The starting design was an 83-residue minibinder whose two helices lay against a diguanylate cyclase from an unclassified Pseudoalteromonas. All structures and outcomes described here were computed, and none was checked by experiment.

Target sequence: MNRHGFHQSVNKLDDKSGFLLIADINNFKSINDRFGHNIGDKVLHRVAQTLKEQVRGSDIVARYVGEKFVIFFPSQDSDQLKLISHRLICSVSALDFSDLNENLTQVTISVGLDKGSVEANHFELLYEKADTLLYKAKSSGKNQFIMGHLERVTV

Starting binder sequence: QEEEELTDSERRLVRVAAGNYAMFLRELRRARRALRRARRRGASKSTERRARRRLRRRAEMLRSFREFVVRLLRESRRYRRRQ

Backbone model:
Amino acid sequence: MNRHGFHQSVNKLDDKSGFLLIADINNFKSINDRFGHNIGDKVLHRVAQTLKEQVRGSDIVARYVGEKFVIFFPSQDSDQLKLISHRLICSVSALDFSDLNENLTQVTISVGLDKGSVEANHFELLYEKADTLLYKAKSSGKNQFIMGHLERVTV
Amino acid sequence: QEEEELTDSERRLVRVAAGNYAMFLRELRRARRALRRARRRGASKSTERRARRRLRRRAEMLRSFREFVVRLLRESRRYRRRQ
């Protein structure tokens, strides 16, 4: 599913509140530079399939731009999202790509996610919040997730 | 030491975590058997290397998940103490 398909899907939801997750493949330019774009495209496909397999049918998964994927999780609590986010990261890191090239044994992702609305007039703000958290996950060592609004009562 | 009752949210977390842990443990056992089978059959070096890598990754997943659940529960207890 692409960017347009993502927005069509979320617009059909009755309740547009939940978590938006943005995942990005670490070092994807290096994968393309070392192994070529044909292998890079196969990596994108397998990562997309893995993310899709790890979520429910009600969750909306799309390749949004380049090596970025977005997932919307309707009406889930933060503890479940922590477990899901950890599982997504581990599931991608456990993939073995050595069948494509013996030197391509592992690919990882970094993740940012936040709670909010995917209604058209709120989506850009939520996306920017999740993308900022993704950048922090990348700059803090990659292969991890950062979630916003984790403990509302503690503030 | 005084033990606090788990909240409903913490009980739900433990239940989901237990299911995921069982799944990771099954995957680890499958990877272990695959490596032993490859060695017994004298598989190629690349086949054995892939089986060893698979086993290592499954062990890492299980360890990482266990540590993650412990951290989540520890954070929940710290949060309650501040309330």
């Amino acid at each position: 599913m692409n960017r347009h398909g993502f927005h069509q899907s979320v617009n059909k939801l009755d309740d547009k509140s939940g978590f938006l997750l943005i995942a990005d493949i670490n070092n994807f330019k290096s994968i393309n530079d070392r192994f070529g774009h044909n292998i890079g495209d196969k990596v994108l496909h397998r990562v997309a399939q893995t993310l899709k397999e790890q979520v429910r049918g009600s969750d909306i998964v799309a390749r949004y731009v380049g090596e970025k994927f977005v997932i919307f999780f309707p009406s889930q609590d933060s503890d479940q999202l922590k477990l899901i986010s950890h599982r997504l990261i581990c599931s991608v890191s456990a993939l073995d790509f050595s069948d494509l090239n013996e030197n391509l044994t592992q690919v990882t992702i970094s993740v940012g996610l936040d709670k909010g609305s995917v209604e058209a007039n709120h989506f850009e703000l939520l996306y920017e919040k999740a993308d900022t958290l993704l950048y922090k996950a990348k700059s803090s060592g990659k292969n991890q997730f950062i979630m916003g609004h984790l403990e509302r009562v503690t503030v | 030491q005084e033990e606090e009752e788990l909240t409903d949210s913490e009980r739900r977390l433990v239940r989901v975590a237990a299911g995921n842990y069982a799944m990771f443990l099954r995957e680890l056992r499958r990877a272990r058997r695959a490596l032993r089978r490859a060695r017994r059959r004298g598989a190629s070096k690349s086949t054995e290397r892939r089986a060893r890598r698979r086993l290592r990754r499954r062990a890492e997943m299980l360890r990482s998940f266990r540590e993650f659940v412990v951290r989540l529960l520890r954070e929940s207890r710290r949060y309650r103490r501040r309330q």

The binder's first helix placed Leu13 and Val16 against target Leu83, while Ser9 hydrogen-bonded to target Asp79 and Arg12 formed a salt bridge with target Asp77. Its second helix ran along a target helix, with Met61, Ser64, Phe65, Phe68 and Leu72 covering the stretch from Lys82 to Cys90. Further along, binder Arg49, Arg53 and Arg57 reached a target loop region rich in acidic side chains.

## Variant 1: S9N/R12Y/R53Y

S9N/R12Y/R53Y gave a large predicted loss against the starting design. The variant could not be placed reliably on the target, so its contacts are unknown. The two arginines had formed salt bridges with target Asp77 and Asp96, which neutral tyrosine cannot do, but the loss cannot be assigned to any one substitution.

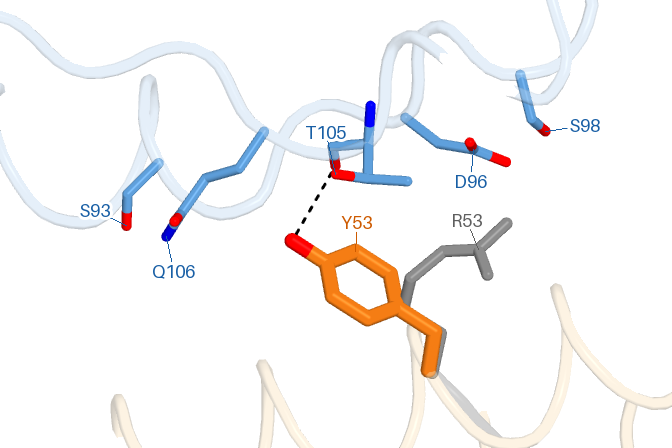
R53Y near target Asp96, Ser98 and Thr105, with the old side chain in gray, the new one in orange and target residues in blue. Here and below, any dashes link polar atoms that lie close in one sampled model; the text goes by what most predictions agree on, which may be fewer bonds.

## Variant 2: R57H/Y79A

With R57H/Y79A, predicted binding was far weaker, and the docking was again uncertain. Binder Arg57 had hydrogen-bonded to the backbone of target Leu95 and Thr105, and binder Tyr79 had rested against target Val153. Both replacements are shorter, and either could have left its partners out of reach.

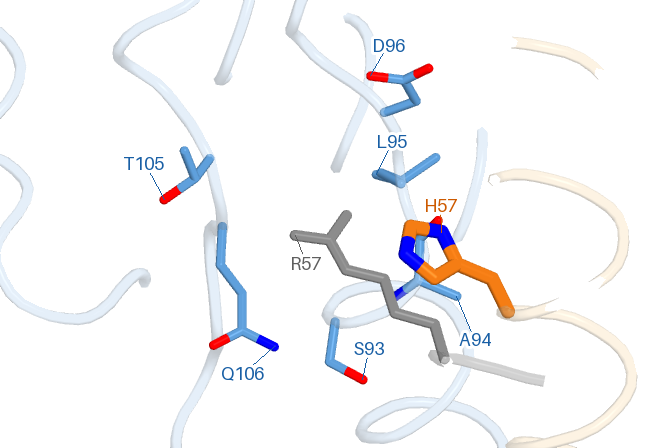
R57H with target Ala94, Leu95, Thr105 and Gln106.

## Variant 3: F65T

F65T made little difference in silico and was not kept. The binder's phenylalanine had lain against target Leu83, whereas threonine only grazed target His86. New contacts from binder Ala17 to Leu83, and from binder Asn20 and Met23 to target Arg87, may have compensated.

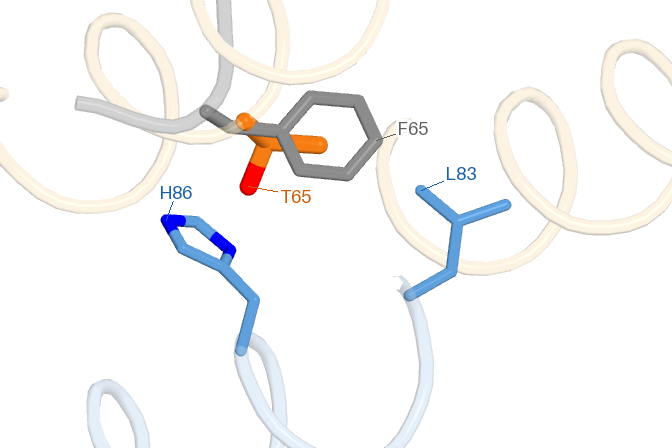
F65T beside target Leu83 and His86.

## Variant 4: V16N/S76K

V16N/S76K outperformed the starting design in silico and became the best design so far. Binder Ser76 had lacked a steady partner, but the longer, positive lysine formed a salt bridge with target Asp79. Asn16 traded valine's contact with target Leu83 for light contact with Asp77, Gln80 and Leu83. The salt bridge is a plausible source of the gain, although neither substitution was tested alone.

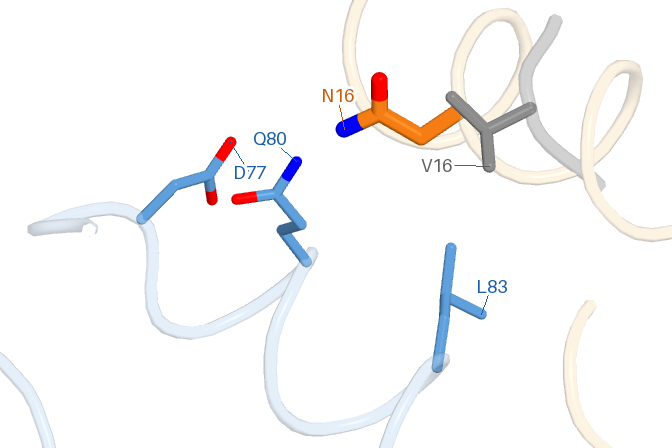
V16N among target Asp77, Gln80 and Leu83.

## Variant 5: F65H

F65H left predicted binding about level with the best design so far and was set aside. Histidine only brushed target Leu83 and His86, both of which phenylalanine had covered, while binder Leu72 gained contact with Leu83. Together with the threonine result, this suggested that position 65 did not depend on a large hydrophobic ring.

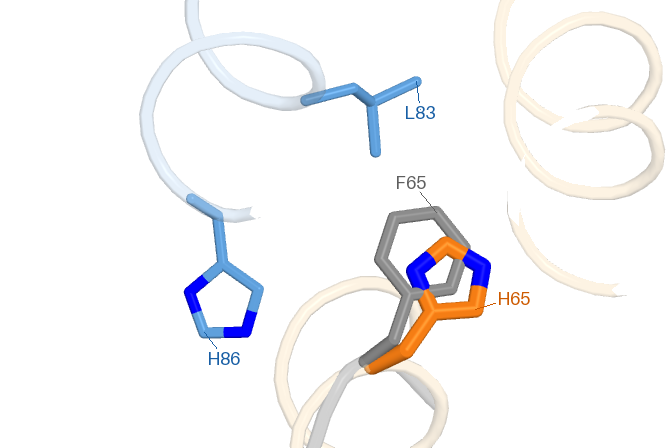
F65H next to target Leu83 and His86.

## Variant 6: R53K

R53K was predicted to destabilize the complex. Lysine kept the salt bridge with target Asp96 but lost arginine's hydrogen bond to target Ser98 and its contact with Thr105. Charge alone was apparently not enough here: arginine's broad guanidinium group can serve several partners at once.

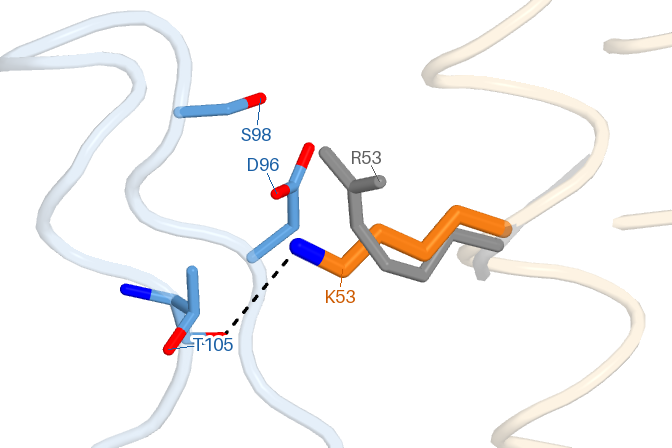
R53K with target Asp96, Ser98 and Thr105.

## Variant 7: N20E/M61G/S64M

N20E/M61G/S64M brought no clear predicted change and was not carried forward. Binder Glu20 replaced a hydrogen bond to target Arg87 with a salt bridge and also met Leu83 and Ile84. However, Gly61 gave up most of methionine's contact with target Cys90, Ser91 and Ala94, and Met64 lost serine's hydrogen bond to target His86. Gains and losses may have cancelled.

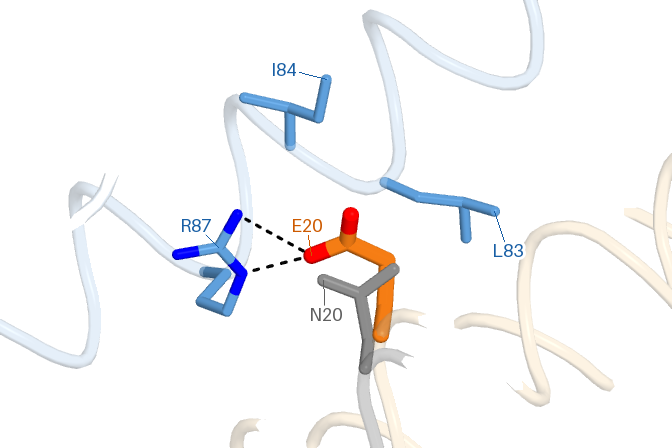
N20E near target Leu83, Ile84 and Arg87.

## Variant 8: A17R

A17R was expected to hurt binding severely. Both alanine and arginine made only slight contact with target Leu83, so the local contacts do not explain the result. Far from the substitution, binder Arg50 and Arg53 sat less closely against the target's acidic loop, hinting that the bulky arginine disturbed how the binder was seated.

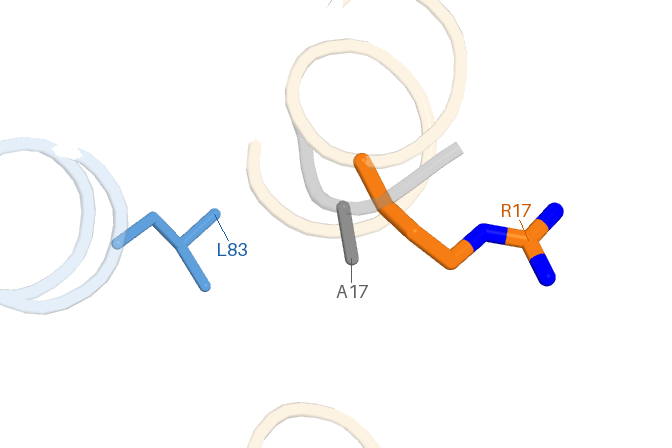
A17R beside target Leu83.

## Variant 9: F24M

F24M produced a predicted gain and was carried forward in the best design so far. Methionine lay against target Arg87, as phenylalanine had, while binder Asn16 gained a hydrogen bond to target Asp77 and closer contact with Gln80. A slimmer, more flexible side chain may have let the first helix settle more snugly.

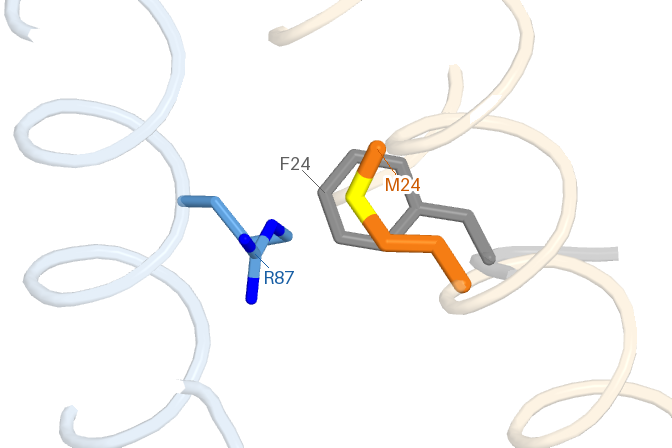
F24M alongside target Arg87.

## Variant 10: N20A/E27A/R54K

N20A/E27A/R54K underperformed the best design so far in silico. The alanines removed the hydrogen bonds from binder Asn20 to target Arg87 and from binder Glu27 to target Gln54, and binder Asn16 also lost its hold. Binder Arg54 had only skimmed target Asp96, so the polar contacts lost along the first helix seem the likelier cause.

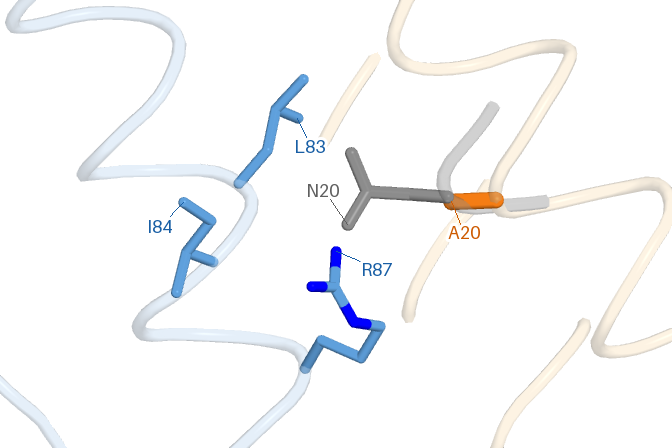
N20A with target Leu83, Ile84 and Arg87.

## Variant 11: R58Q

Predicted binding was weaker with R58Q. Binder Arg58 had rested against target Ala94, which the shorter glutamine scarcely reached, and the hydrogen bond from binder Glu27 to target Gln54 also disappeared. Position 58 may need a side chain large enough to cover this part of the target helix.

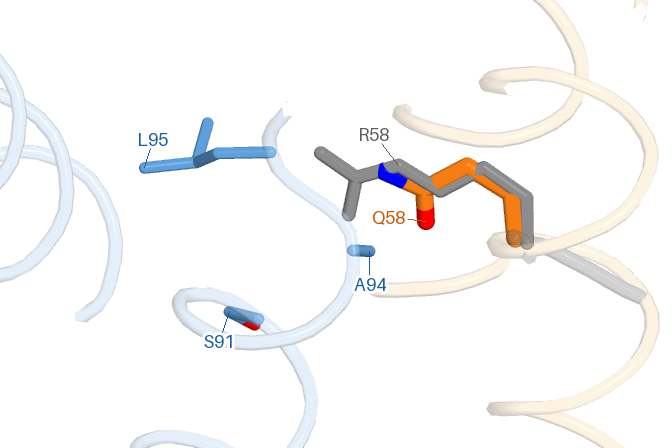
R58Q near target Ser91, Ala94 and Leu95.

## Variant 12: N16K/M24W/R57L

N16K/M24W/R57L led to a large predicted loss. Binder Lys16 formed a salt bridge with target Asp77, and Trp24 still met target Arg87. Leu57 kept contact with target Ala94, but its hydrocarbon side chain could not replace arginine's hydrogen bonds to the loop backbone. That made R57L a likely contributor, though the other substitutions may have shared the cost.

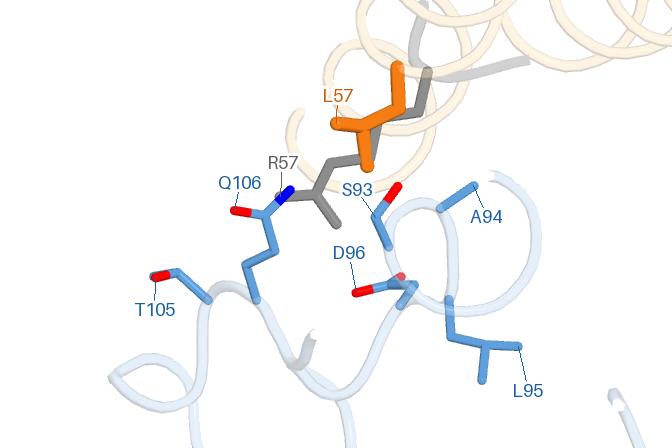
R57L with target Ala94, Leu95, Thr105 and Gln106.

## Variant 13: R12Y/K76N

R12Y/K76N was predicted to destabilize the complex substantially. Binder Tyr12 lay against target Asp77 without arginine's salt bridge, and Asn76 lost lysine's salt bridge to target Asp79. Binder Asn16 also stopped hydrogen-bonding to Asp77. The result suggests that this acidic patch favors positive partners, without showing which charge mattered more.

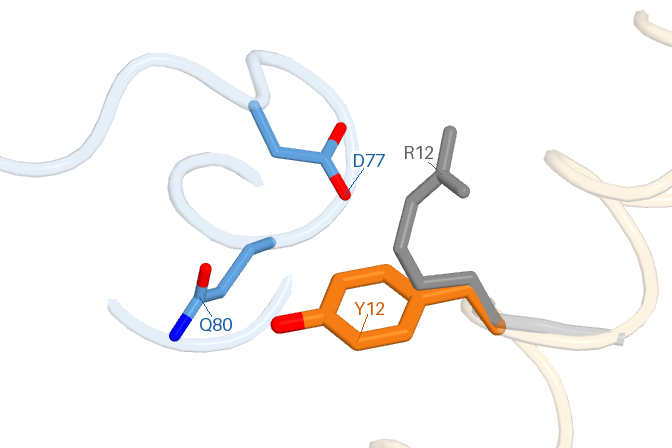
R12Y beside target Asp77 and Gln80.

## Variant 14: R57F

R57F fell far short of the best design so far in silico. Phenylalanine still met target Ala94, but the contact with Gln106 and the hydrogen bonds to the Leu95 and Thr105 backbone were gone. This single substitution isolated the importance of binder Arg57. Backbone carbonyls need hydrogen-bond donors, which probably explains why hydrophobic bulk could not stand in for it.

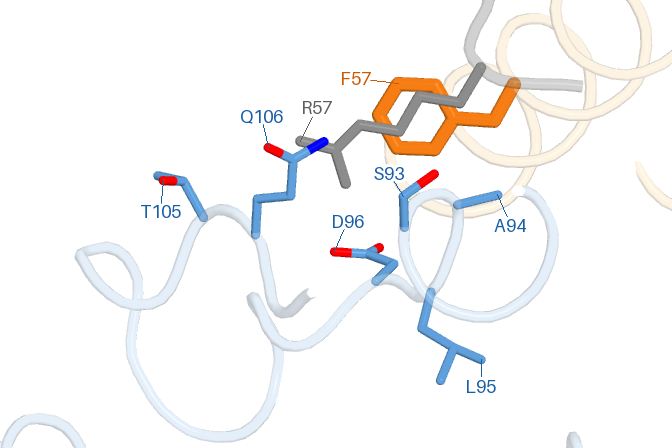
R57F among target Ala94, Leu95, Thr105 and Gln106.

## Variant 15: R54V

R54V was expected neither to help nor to hurt appreciably, and it was not kept. Binder Arg54 had made only glancing contact with target Asp96, and valine stayed similarly peripheral, while binder Arg50 and Arg57 gained contacts with that aspartate. An arginine near an acidic loop can evidently be dispensable if it hardly engages it.

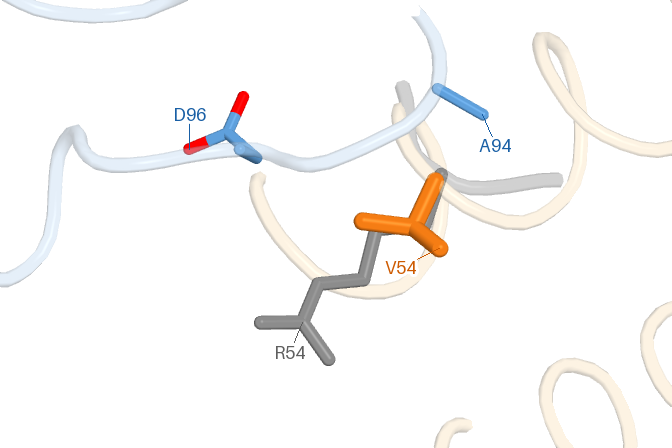
R54V near target Ala94 and Asp96.

## Variant 16: F65Q/F68M/Q83H

F65Q/F68M/Q83H made predicted binding much weaker. Binder Gln65 gained a hydrogen bond to target His86, and Met68 still met Lys82, His86 and Phe145, but neither retained contact with target Leu83. Binder position 83 had no steady partner before or after. Since position 65 had tolerated other polar residues, suspicion falls on losing Phe68, or on uncovering Leu83 from both positions together.

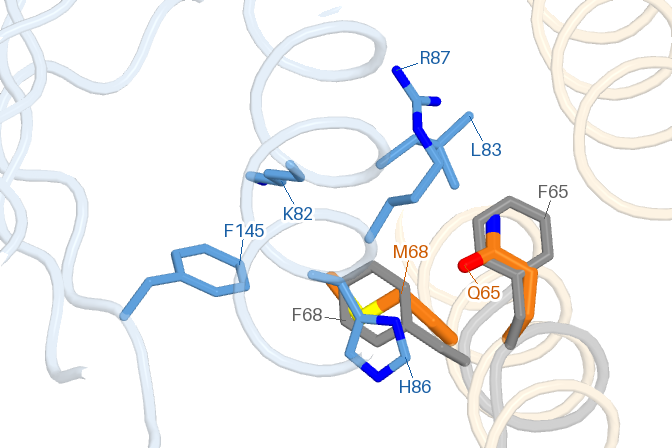
F68M and F65Q with target Lys82, Leu83, His86 and Phe145.

## Variant 17: M23L/R58W/M61A

M23L/R58W/M61A was predicted to stabilize the complex and became the best design so far. Binder Trp58 covered target Ser91 as well as Ala94, while Ala61 gave up Ser91 and kept Cys90. Leu23 preserved the contact with target Arg87, and binder Asn20 gained a hydrogen bond to target Gln80. The small alanine may have made room for the broad indole ring, but no variant separated these substitutions.

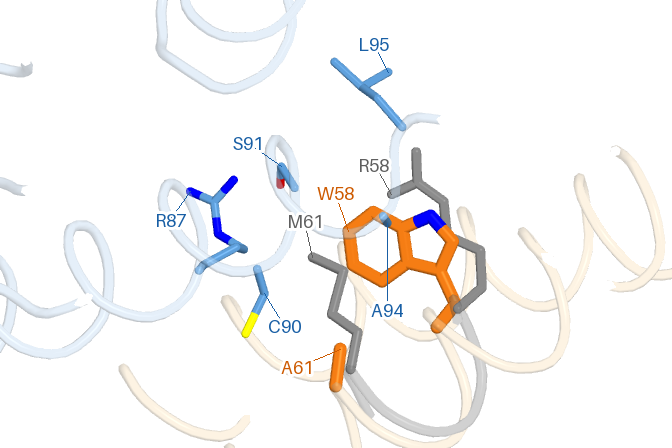
M61A and R58W with target Cys90, Ser91 and Ala94.

## Variant 18: R53G/R54E/R57Y

R53G/R54E/R57Y caused a large predicted loss. The binder shifted on the target, leaving Gly53 and Glu54 without steady partners and Tyr57 against target Ser93. The salt bridges from Arg53 and Arg57 to target Asp96 vanished, along with their hydrogen bonds to the loop. Removing both anchors while adding a negative charge near an acidic surface probably unseated the helix.

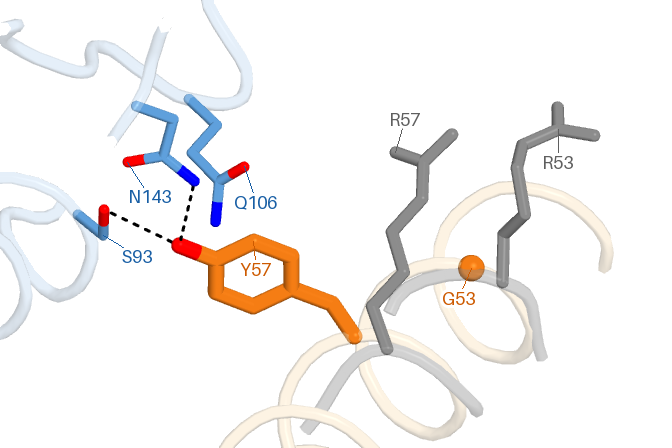
R57Y and R53G near target Ser93, Gln106 and Asn143, with the old binder overlaid on the new pose.

## What the predictions favor

The best design overall was variant 17, which carried V16N/M23L/F24M/R58W/M61A/S76K. It far outperformed the starting design in silico, and its interface was modelled with confidence.

Final binder sequence: QEEEELTDSERRLVRNAAGNYALMLRELRRARRALRRARRRGASKSTERRARRRLRRWAEALRSFREFVVRLLREKRRYRRRQ

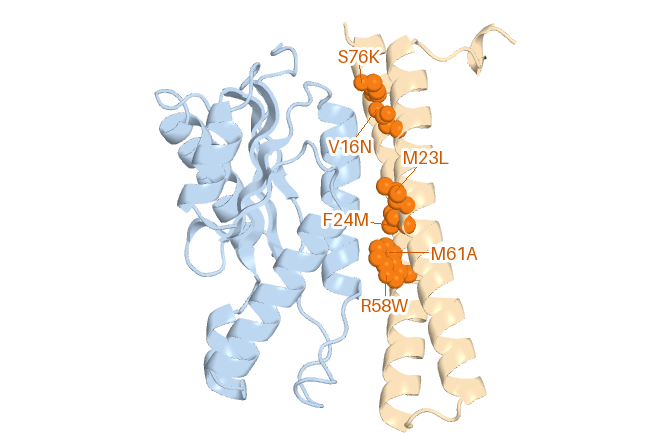
The final complex, with the target in pale blue, the binder in pale orange and side chains that differ from the start as orange spheres.

The predictions most clearly favor arginine at binder positions 53 and 57, where it engages target Asp96 and donates hydrogen bonds to Ser98 and the backbone of Leu95 and Thr105. At the other acidic patch, target Asp77 and Asp79, they favor Lys76, Asn16 and keeping Arg12, although these were only changed in combinations.

Between the patches, the favored binder covers target Leu83, His86 and Phe145 with hydrophobic residues, including Phe68, and target Cys90, Ser91 and Ala94 with a large Trp58 beside a small Ala61. Around target Arg87, the predictions favor methionine over phenylalanine at binder position 24 and a polar partner at position 20. Binder positions 54 and 65 appear more tolerant.

The changes to avoid are replacing Arg57 with a hydrophobic residue, exchanging Arg53 even for lysine, putting arginine in place of Ala17, shortening position 58 to glutamine, and stripping away the polar and charged contacts around target Asp77, Asp79 and Arg87.